User: The site on this bacterial RES family NAD+ phosphorylase puts a greasy, partly aromatic patch beside a run of acidic residues. How can a minibinder cover the patch while accommodating the charges?

Target: MGASDRTLVHRAGRYYRVADPWWDDPLNPSFASRNGGRWNPPGISVLYLSGSVEVARANVDRLFVGLPYGPEDLDSAACPILVEVVIPPDEYVDAVTGEGLNRLGLPKSYPLDAGGRIVPHSACRPIGLAAYEDGEPGIACRSAAPGANGEELVWFALPERAIPPRGQARSFDEWFWGS

Starting binder: MKFEIDEEAKKKIDEVLKSFKENPDINKFISLRNQFIVLLRLVLALAKEQGKEVDLEKVEKYLRKKMKEKLSE

Computed backbone of the complex, before any changes:
């Protein structure tokens, strides 16, 4: 699948980064790429950004499914902060629409396959690597969080690309609990 | 009456510790401080069920020991 075979979508504006409260630079893409992610193998610098606070909350809730404890059992001061990021206008690989997903060789039911199972990272990583190597700015995709009905932005830290402007940060009490 | 960490409490503590080890995403999210707090709150809840007082120093020492053991595995 070459660059001409991809569908692109326009994205810009306010996105959100869930970051460790102790990091000096929450927008350093090297931290996000150490073990790889859904769309990148290890060794590629990427920022995974939530399209809304609701998507960020859903991602946290998902972590605790099936565990004998929940977010209410934590000390909020030691929980991640939410950092606003202003993304300049650009054209991103379309992993949001049925047509875009089909062009990438992914099921239109993404993030689920036809059997209702989560599409594995192994299906997504080659797509992301090829897009990165072709110089795409990133991938706009559906959130994998259940019931969020939102998007994430996979932002590629291409050589010499400027890190997006940082906005306000919110504590876990503010962004997750609404205090 | 002081609460004692009996075999049932040890099983519940071990279950929580196992959940941290087996779920890498939760480990990235939950700091060591919060892992300790989750365990401490579990013990406090068990003591409350029994109507017993907690020796915090003794419990914290036990929990720190258990966490160190799991980190070295």
């Amino acid at each position: 699948m070459g660059a001409s075979d991809r569908t692109l979508v326009h994205r810009a504006g306010r996105y959100y980064r869930v970051a460790d409260p102790w990091w000096d630079d929450p927008l350093n893409p090297s931290f996000a790429s150490r073990n790889g992610g859904r769309w990148n193998p290890p060794g590629i610098s990427v920022l995974y950004l939530s399209g809304s606070v609701e998507v960020a909350r859903a991602n946290v809730d998902r972590l605790f499914v099936g565990l004998p404890y929940g977010p209410e059992d934590l000390d909020s001061a030691a929980c991640p902060i939410l950092v606003e990021v202003v993304i300049p206008p650009d054209e991103y690989v379309d992993a949001v629409t049925g047509e875009g997903l089909n062009r990438l060789g992914l099921p239109k039911s993404y993030p689920l396959d036809a059997g209702g199972r989560i599409v594995p990272h192994s299906a997504c990583r080659p797509i992301g690597l090829a897009a990165y190597e072709d110089g795409e700015p990133g991938i706009a995709c559906r959130s994998a969080a259940p019931g969020a009905n939102g998007e994430e932005l996979v932002w590629f830290a291409l050589p010499e690309r400027a890190i997006p402007p940082r906005g306000q940060a919110r504590s876990f009490d503010e962004w997750f609990w609404g205090s | 009456m002081k609460f004692e960490i009996d075999e049932e409490a040890k099983k519940k503590i071990d279950e929580v510790l196992k959940s941290f080890k087996e779920n890498p995403d939760i480990n990235k999210f939950i700091s060591l401080r919060n892992q300790f707090i989750v365990l401490l709150r579990l013990v406090l809840a068990l003591a409350k069920e029994q109507g017993k007082e907690v020796d915090l120093e003794k419990v914290e020492k036990y929990l720190r020991k258990k966490m160190k053991e799991k980190l070295s595995e």

Reply: Every structure and outcome here comes from computation, with nothing measured at the bench. At the start, binder I26 and F29 in helix 2 cover the patch around target L63 and F64. Helix 1 leans on target Y69, while helix 3 follows the acidic stretch from target E72 to D75.

User: Taking that binder as the working design, what does F29V+S31R+V38L do?

Reply: Binder F29 nestles among target V60, L63, F64, P80 and F172, loop residue S31 grazes target A78, and V38 in helix 3 meets target Y69 and D73. The candidate is predicted to be very damaging. No reliable pose emerges; valine may be too small to replace the ring.

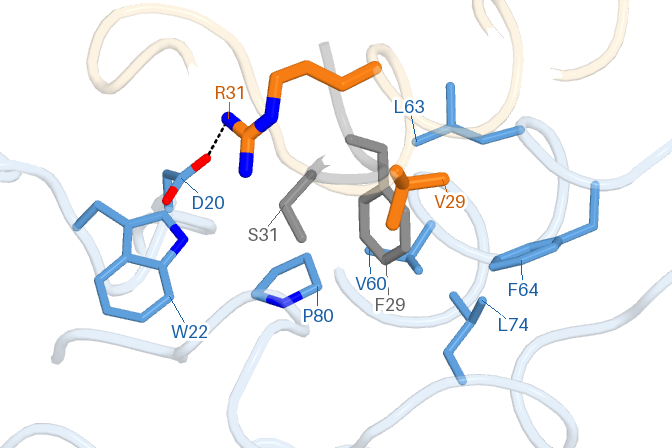
F29V and S31R near target V60, F64 and P80, with old side chains gray, new ones orange and target residues blue. Dashes in these pictures mark polar contacts in a single prediction; the text goes by what most predictions agree on, which may be fewer bonds.

User: What about K28Y+I30W?

Reply: Binder K28 in helix 2 brushes target N35, and loop residue I30 rests against target F64, Y69 and L74. This pair is far inferior by the score. Its placement is uncertain, though tryptophan could crowd the space isoleucine fills.

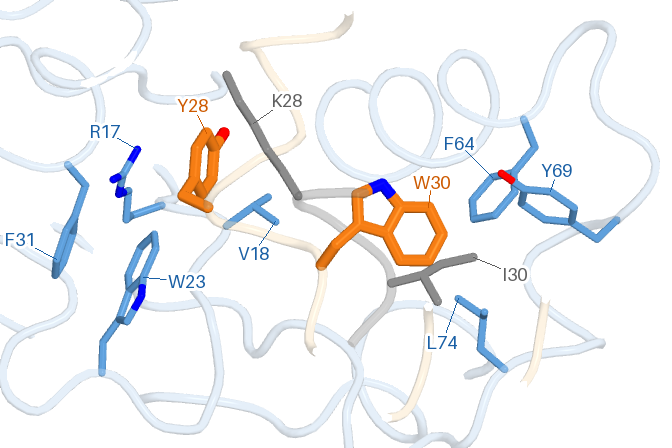
I30W and K28Y with target F64, Y69 and L74.

User: And V16L+I26F+F29I?

Reply: Binder V16 in helix 1 touches target Y69, I26 covers target L63, F64 and L67, and F29 fills the patch. A much weaker binder is expected, with no dependable pose. All three stay hydrophobic, which suggests that shape matters too.

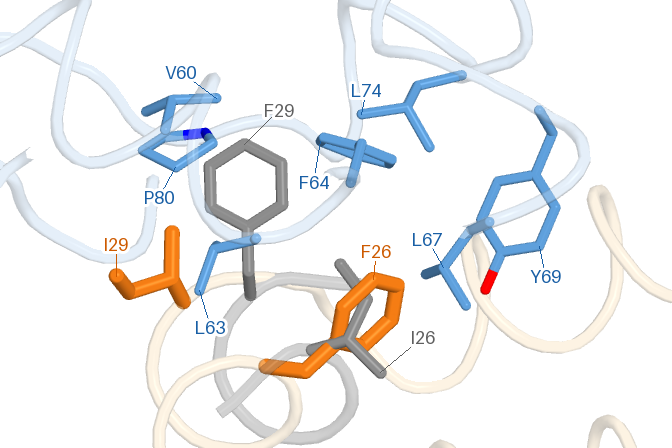
F29I and I26F with target L63, F64 and L67.

User: How does F20A+R33K+N34D fare?

Reply: Binder F20 in helix 1 lies against target Y69. In helix 3, R33 forms a salt bridge with target D75, and N34 hydrogen-bonds to that aspartate's backbone. The edits are predicted to weaken binding sharply. The geometry is unresolved, but losing a ring and adding an acid beside target D75 are plausible costs.

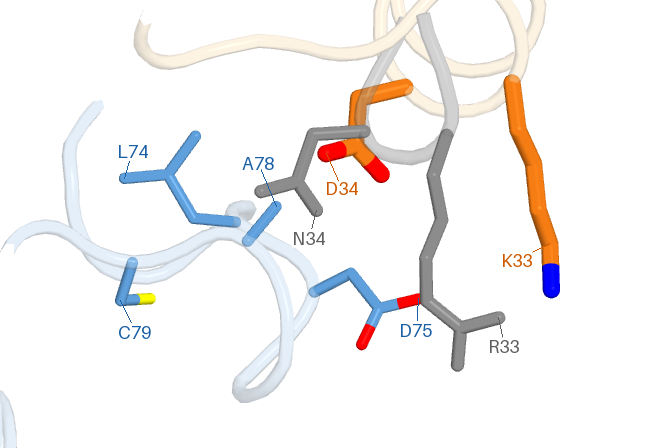
N34D and R33K with target L74, D75 and A78.

User: What happens with S19H+I30L?

Reply: Binder S19 in helix 1 hydrogen-bonds to target Y69, which binder I30 also touches. The pair is predicted to be highly damaging. Without a trustworthy pose, the contacts offer no explanation.

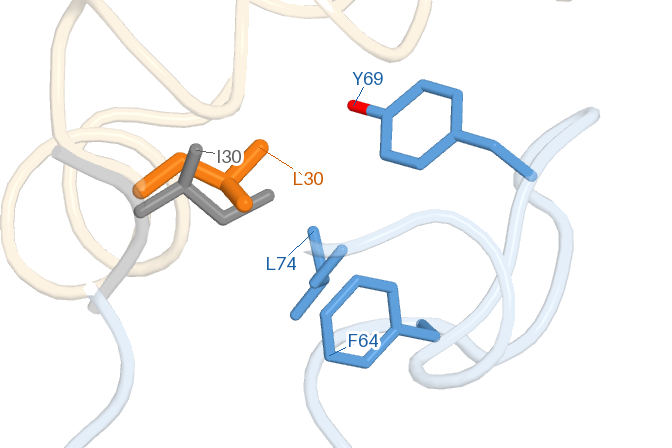
I30L with target F64, Y69 and L74.

User: And D25E+I26L+K28I?

Reply: In binder helix 2, D25 skims target L63, I26 covers target L63, F64 and L67, and K28 hardly reaches target N35. This candidate is superior by the score and becomes the working design. E25 forms a salt bridge with target R62, L26 keeps target L63 and F64, and I28 has no lasting partner. Glutamate's longer reach may help, though its effect is not isolated.

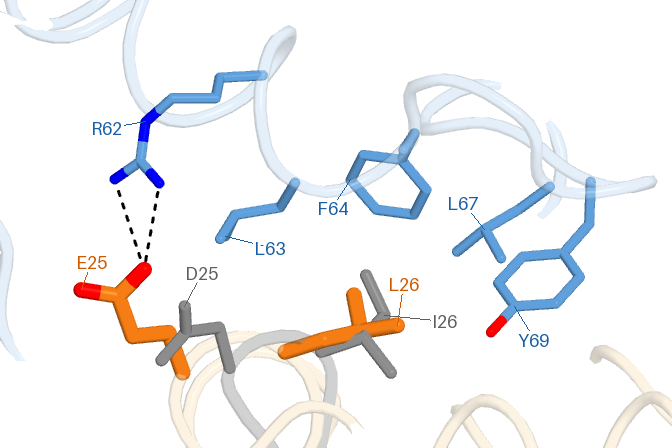
I26L and D25E with target R62, L63 and F64.

User: What does K11E+I28A+N34K do?

Reply: Binder K11 in helix 1 and I28 lack stable contacts, whereas N34 sits against target L74 and D75. Binding is predicted to weaken greatly, and no clear pose forms. Lysine might seem suited to an acidic surface, but it may not reproduce asparagine's backbone hydrogen bond.

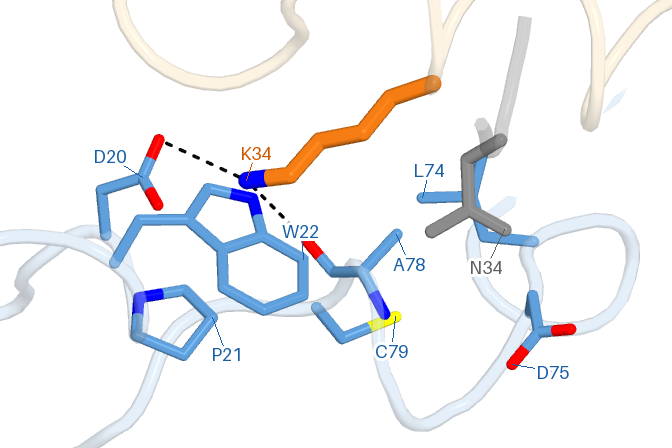
N34K with target L74, D75 and A78.

User: How about S19Y+F29Y+V38M?

Reply: Binder S19 and V38 contact target Y69, and F29 occupies the patch. The result is far inferior by the score. The pose shifts: Y19 hydrogen-bonds to target R62, Y29 to target N59, and M38 reaches target L63 and F64. Binder V16 and F20 lose target Y69, so the new bonds may come at the expense of better packing.

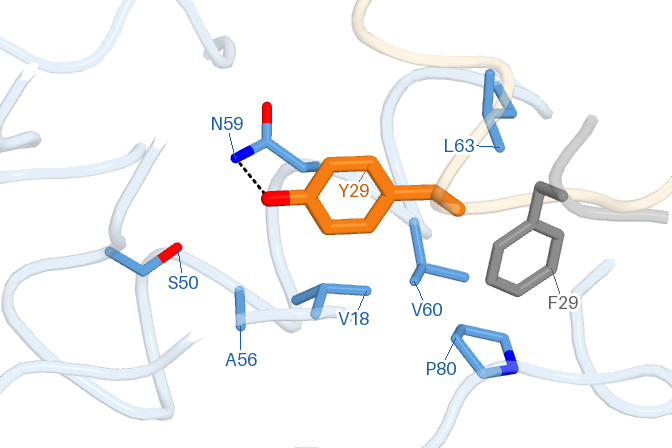
F29Y with target V18, A56, N59 and V60.

User: And F29Y+V38E+R41K?

Reply: Binder F29 sits in the patch, V38 on target Y69, and R41 in helix 3 hydrogen-bonds to the backbone of target D73. This is expected to be a far weaker binder. It has no convincing placement; burying a hydroxyl or bringing glutamate near the target's acids could be responsible.

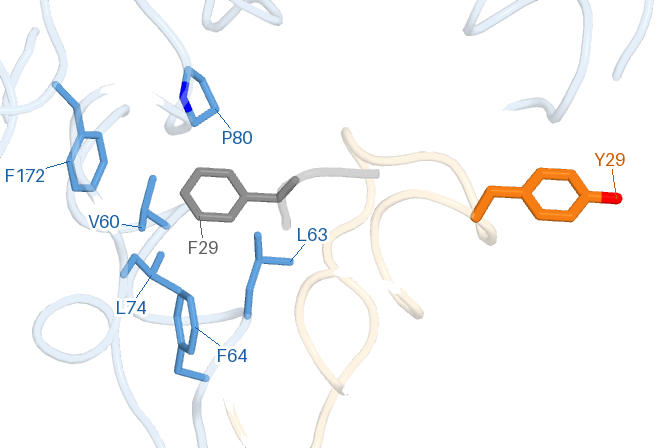
F29Y laid onto the working design's pose, with target V60, F64 and F172.

User: What comes of E15Y+N23H?

Reply: Binder E15 in helix 1 has no regular partner, and loop residue N23 only grazes target L63. The pair is predicted to be advantageous and is carried forward. Y15 rests on target P68 and H23 on target L67, while binder I28 gains target A19 and D20. Some packing is lost elsewhere, but the rings probably extend coverage of the nonpolar rim.

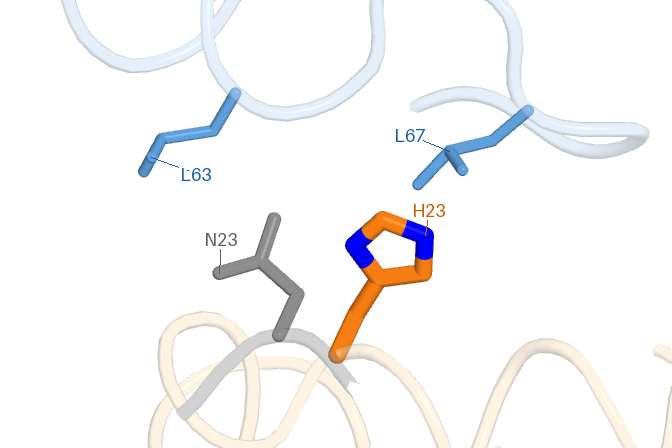
N23H with target L63 and L67.

User: What about S19A+I30L+I37S?

Reply: Binder S19 touches target P68 and hydrogen-bonds to target Y69, I30 meets target Y69 and L74, and I37 in helix 3 skims target D73 and D75. The edits are predicted to strengthen binding and join the working design. A19 keeps target P68, L30 keeps target Y69, and S37 hydrogen-bonds to the backbone of target D73. Serine may suit this polar edge better than isoleucine. I30L also appears in the damaging pair with S19H, so that loss likely reflects the histidine or the different background.

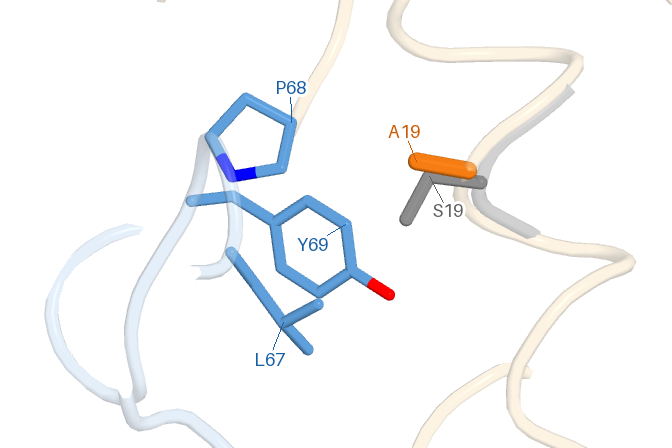
S19A with target L67, P68 and Y69.

User: And N27E+L44K+L56E?

Reply: Binder N27, L44 and L56, in helices 2, 3 and 4 respectively, make no persistent target contact. The candidate is predicted to be severely damaging. The pose moves and E27 hydrogen-bonds to target N35, while K44 and E56 stay off the interface. Replacing leucines with charges might disturb the binder's own fold.

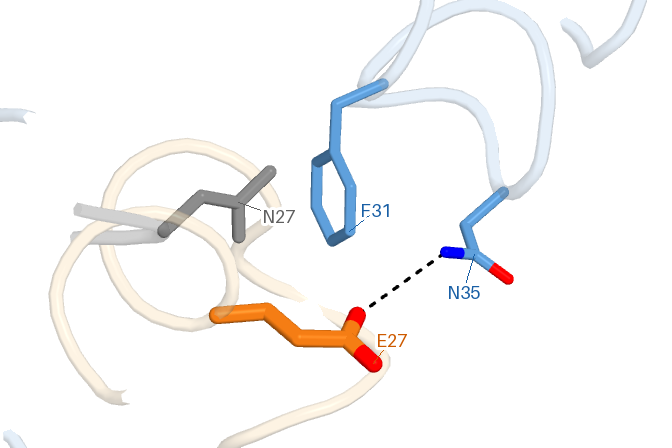
N27E with target F31 and N35, the old binder laid onto the new pose.

User: How does R33L+R41L do?

Reply: Binder R33 pairs with target D75, and R41 lies against target D73. A much weaker binder is expected. No pose is well defined, perhaps because two positive charges facing the acidic stretch are gone.

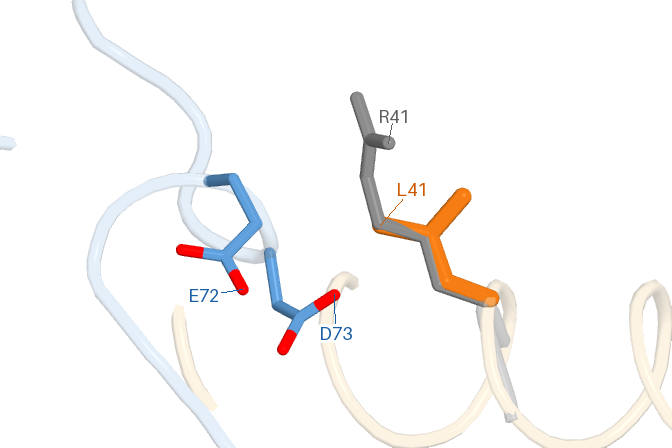
R41L laid onto the working design's pose, with target E72 and D73.

User: What about E25R+F29M?

Reply: Binder E25 now rests on target L63, and F29 on target V60, F64, L74, P80 and F172. This pair is greatly inferior by the score. R25 finds no steady partner, and M29 touches only target V60, L63 and P80. Lost aromatic packing and repulsion from target R62 are both possible causes.

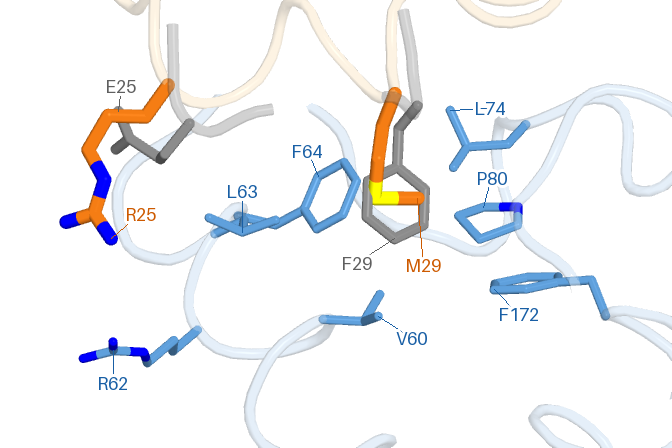
F29M and E25R with target R62, F64 and F172.

User: And L26Y+R41K?

Reply: Binder L26 contacts target L63 and F64, and R41 meets target D73. The edits are predicted to weaken binding. Y26 loses target F64, while K41 keeps target D73 and hydrogen-bonds to the backbone of target E72. Tyrosine may fit the patch less well than leucine.

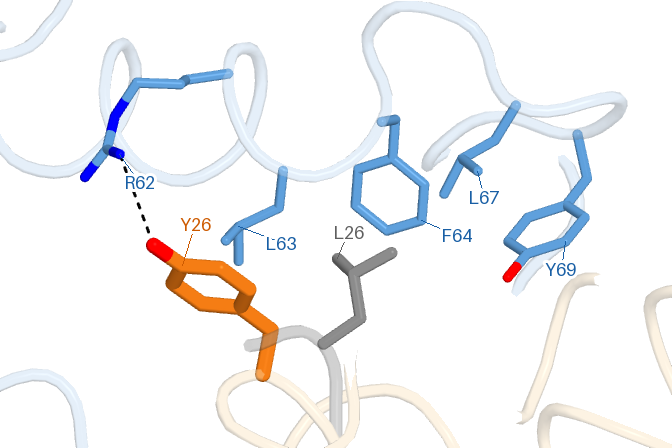
L26Y with target L63, F64 and L67.

User: What does N27E+L56E+E60K do?

Reply: Binder N27 has no consistent target contact, nor do L56 and E60 in helix 4. The combination is predicted to be very damaging. E27 forms a salt bridge with target R17 in a shifted pose. Both candidates containing N27E+L56E move, hinting that E27 draws the binder out of place or that L56 supports its fold.

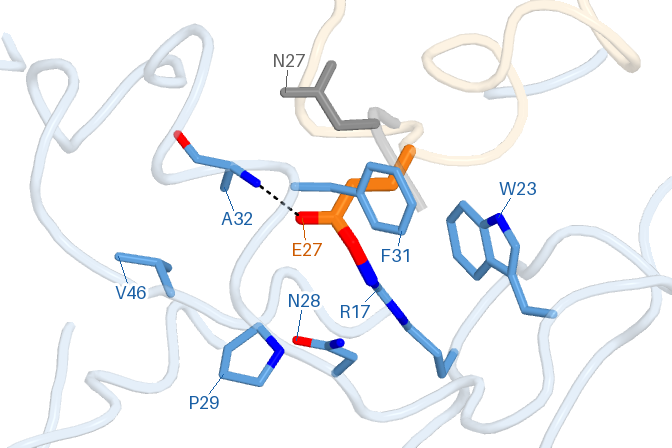
N27E with target R17, the old binder laid onto the new pose.

User: How about F20E+V38N?

Reply: Binder F20 and V38 both press on target Y69, and V38 also meets target D73. Binding is predicted to weaken substantially. In a different pose, E20 has no stable contact and N38 only brushes target Y69 and L74. The target's tyrosine seems to need nonpolar neighbors here.

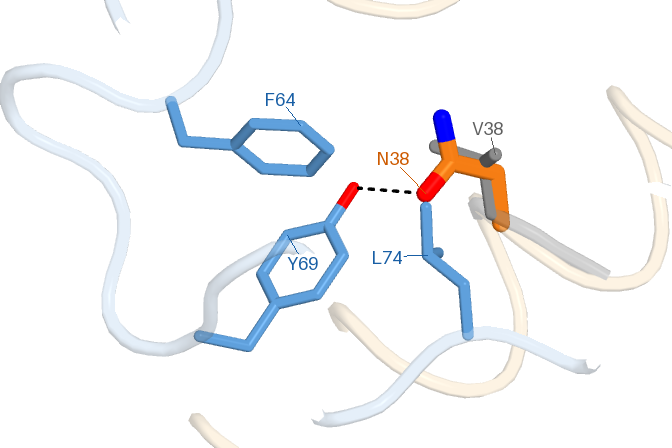
V38N with target F64, Y69 and L74, the old binder laid onto the new pose.

User: And V16Y+R33Y+V38D?

Reply: Binder V16 now touches target P68, R33 pairs with target D75, and V38 meets target Y69 and D73. The candidate is far inferior by the score and lacks a credible pose. Removing a positive charge and adding a negative one probably suits the acidic stretch poorly.

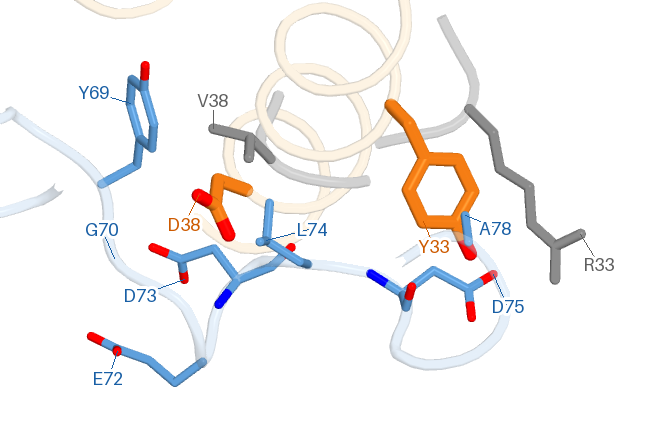
R33Y and V38D laid onto the working design's pose, with target Y69, D73 and D75.

User: Which design is best overall?

Reply: The one carrying E15Y+S19A+N23H+D25E+I26L+K28I+I30L+I37S. It is far superior to the start by the score, and its interface is predicted with confidence.

Final binder: MKFEIDEEAKKKIDYVLKAFKEHPELNIFLSLRNQFSVLLRLVLALAKEQGKEVDLEKVEKYLRKKMKEKLSE

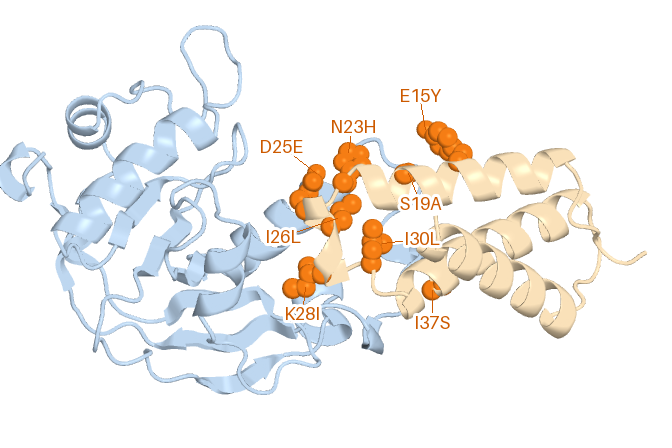
The whole final complex, with the target pale blue, the binder pale orange and side chains that differ from the start as orange spheres.

User: What does this target want from a binder?

Reply: Every candidate combines edits, so preferences at single positions are inferences. The predictions favor phenylalanine at binder position 29, against target V60, F64, L74, P80 and F172, with an aliphatic side chain at binder position 26 alongside. They favor nonpolar binder F20, L30 and V38 around target Y69, and rings at binder positions 15 and 23 over target P68 and L67.

Along the acidic stretch, they favor binder R33 and R41 facing target D75 and D73, with neutral binder N34 and S37 hydrogen-bonding to the target's backbone. They disfavor combinations that replace binder F29 or V38, strip out those arginines, add acids opposite the target's own, or put charges in place of binder leucines away from the interface.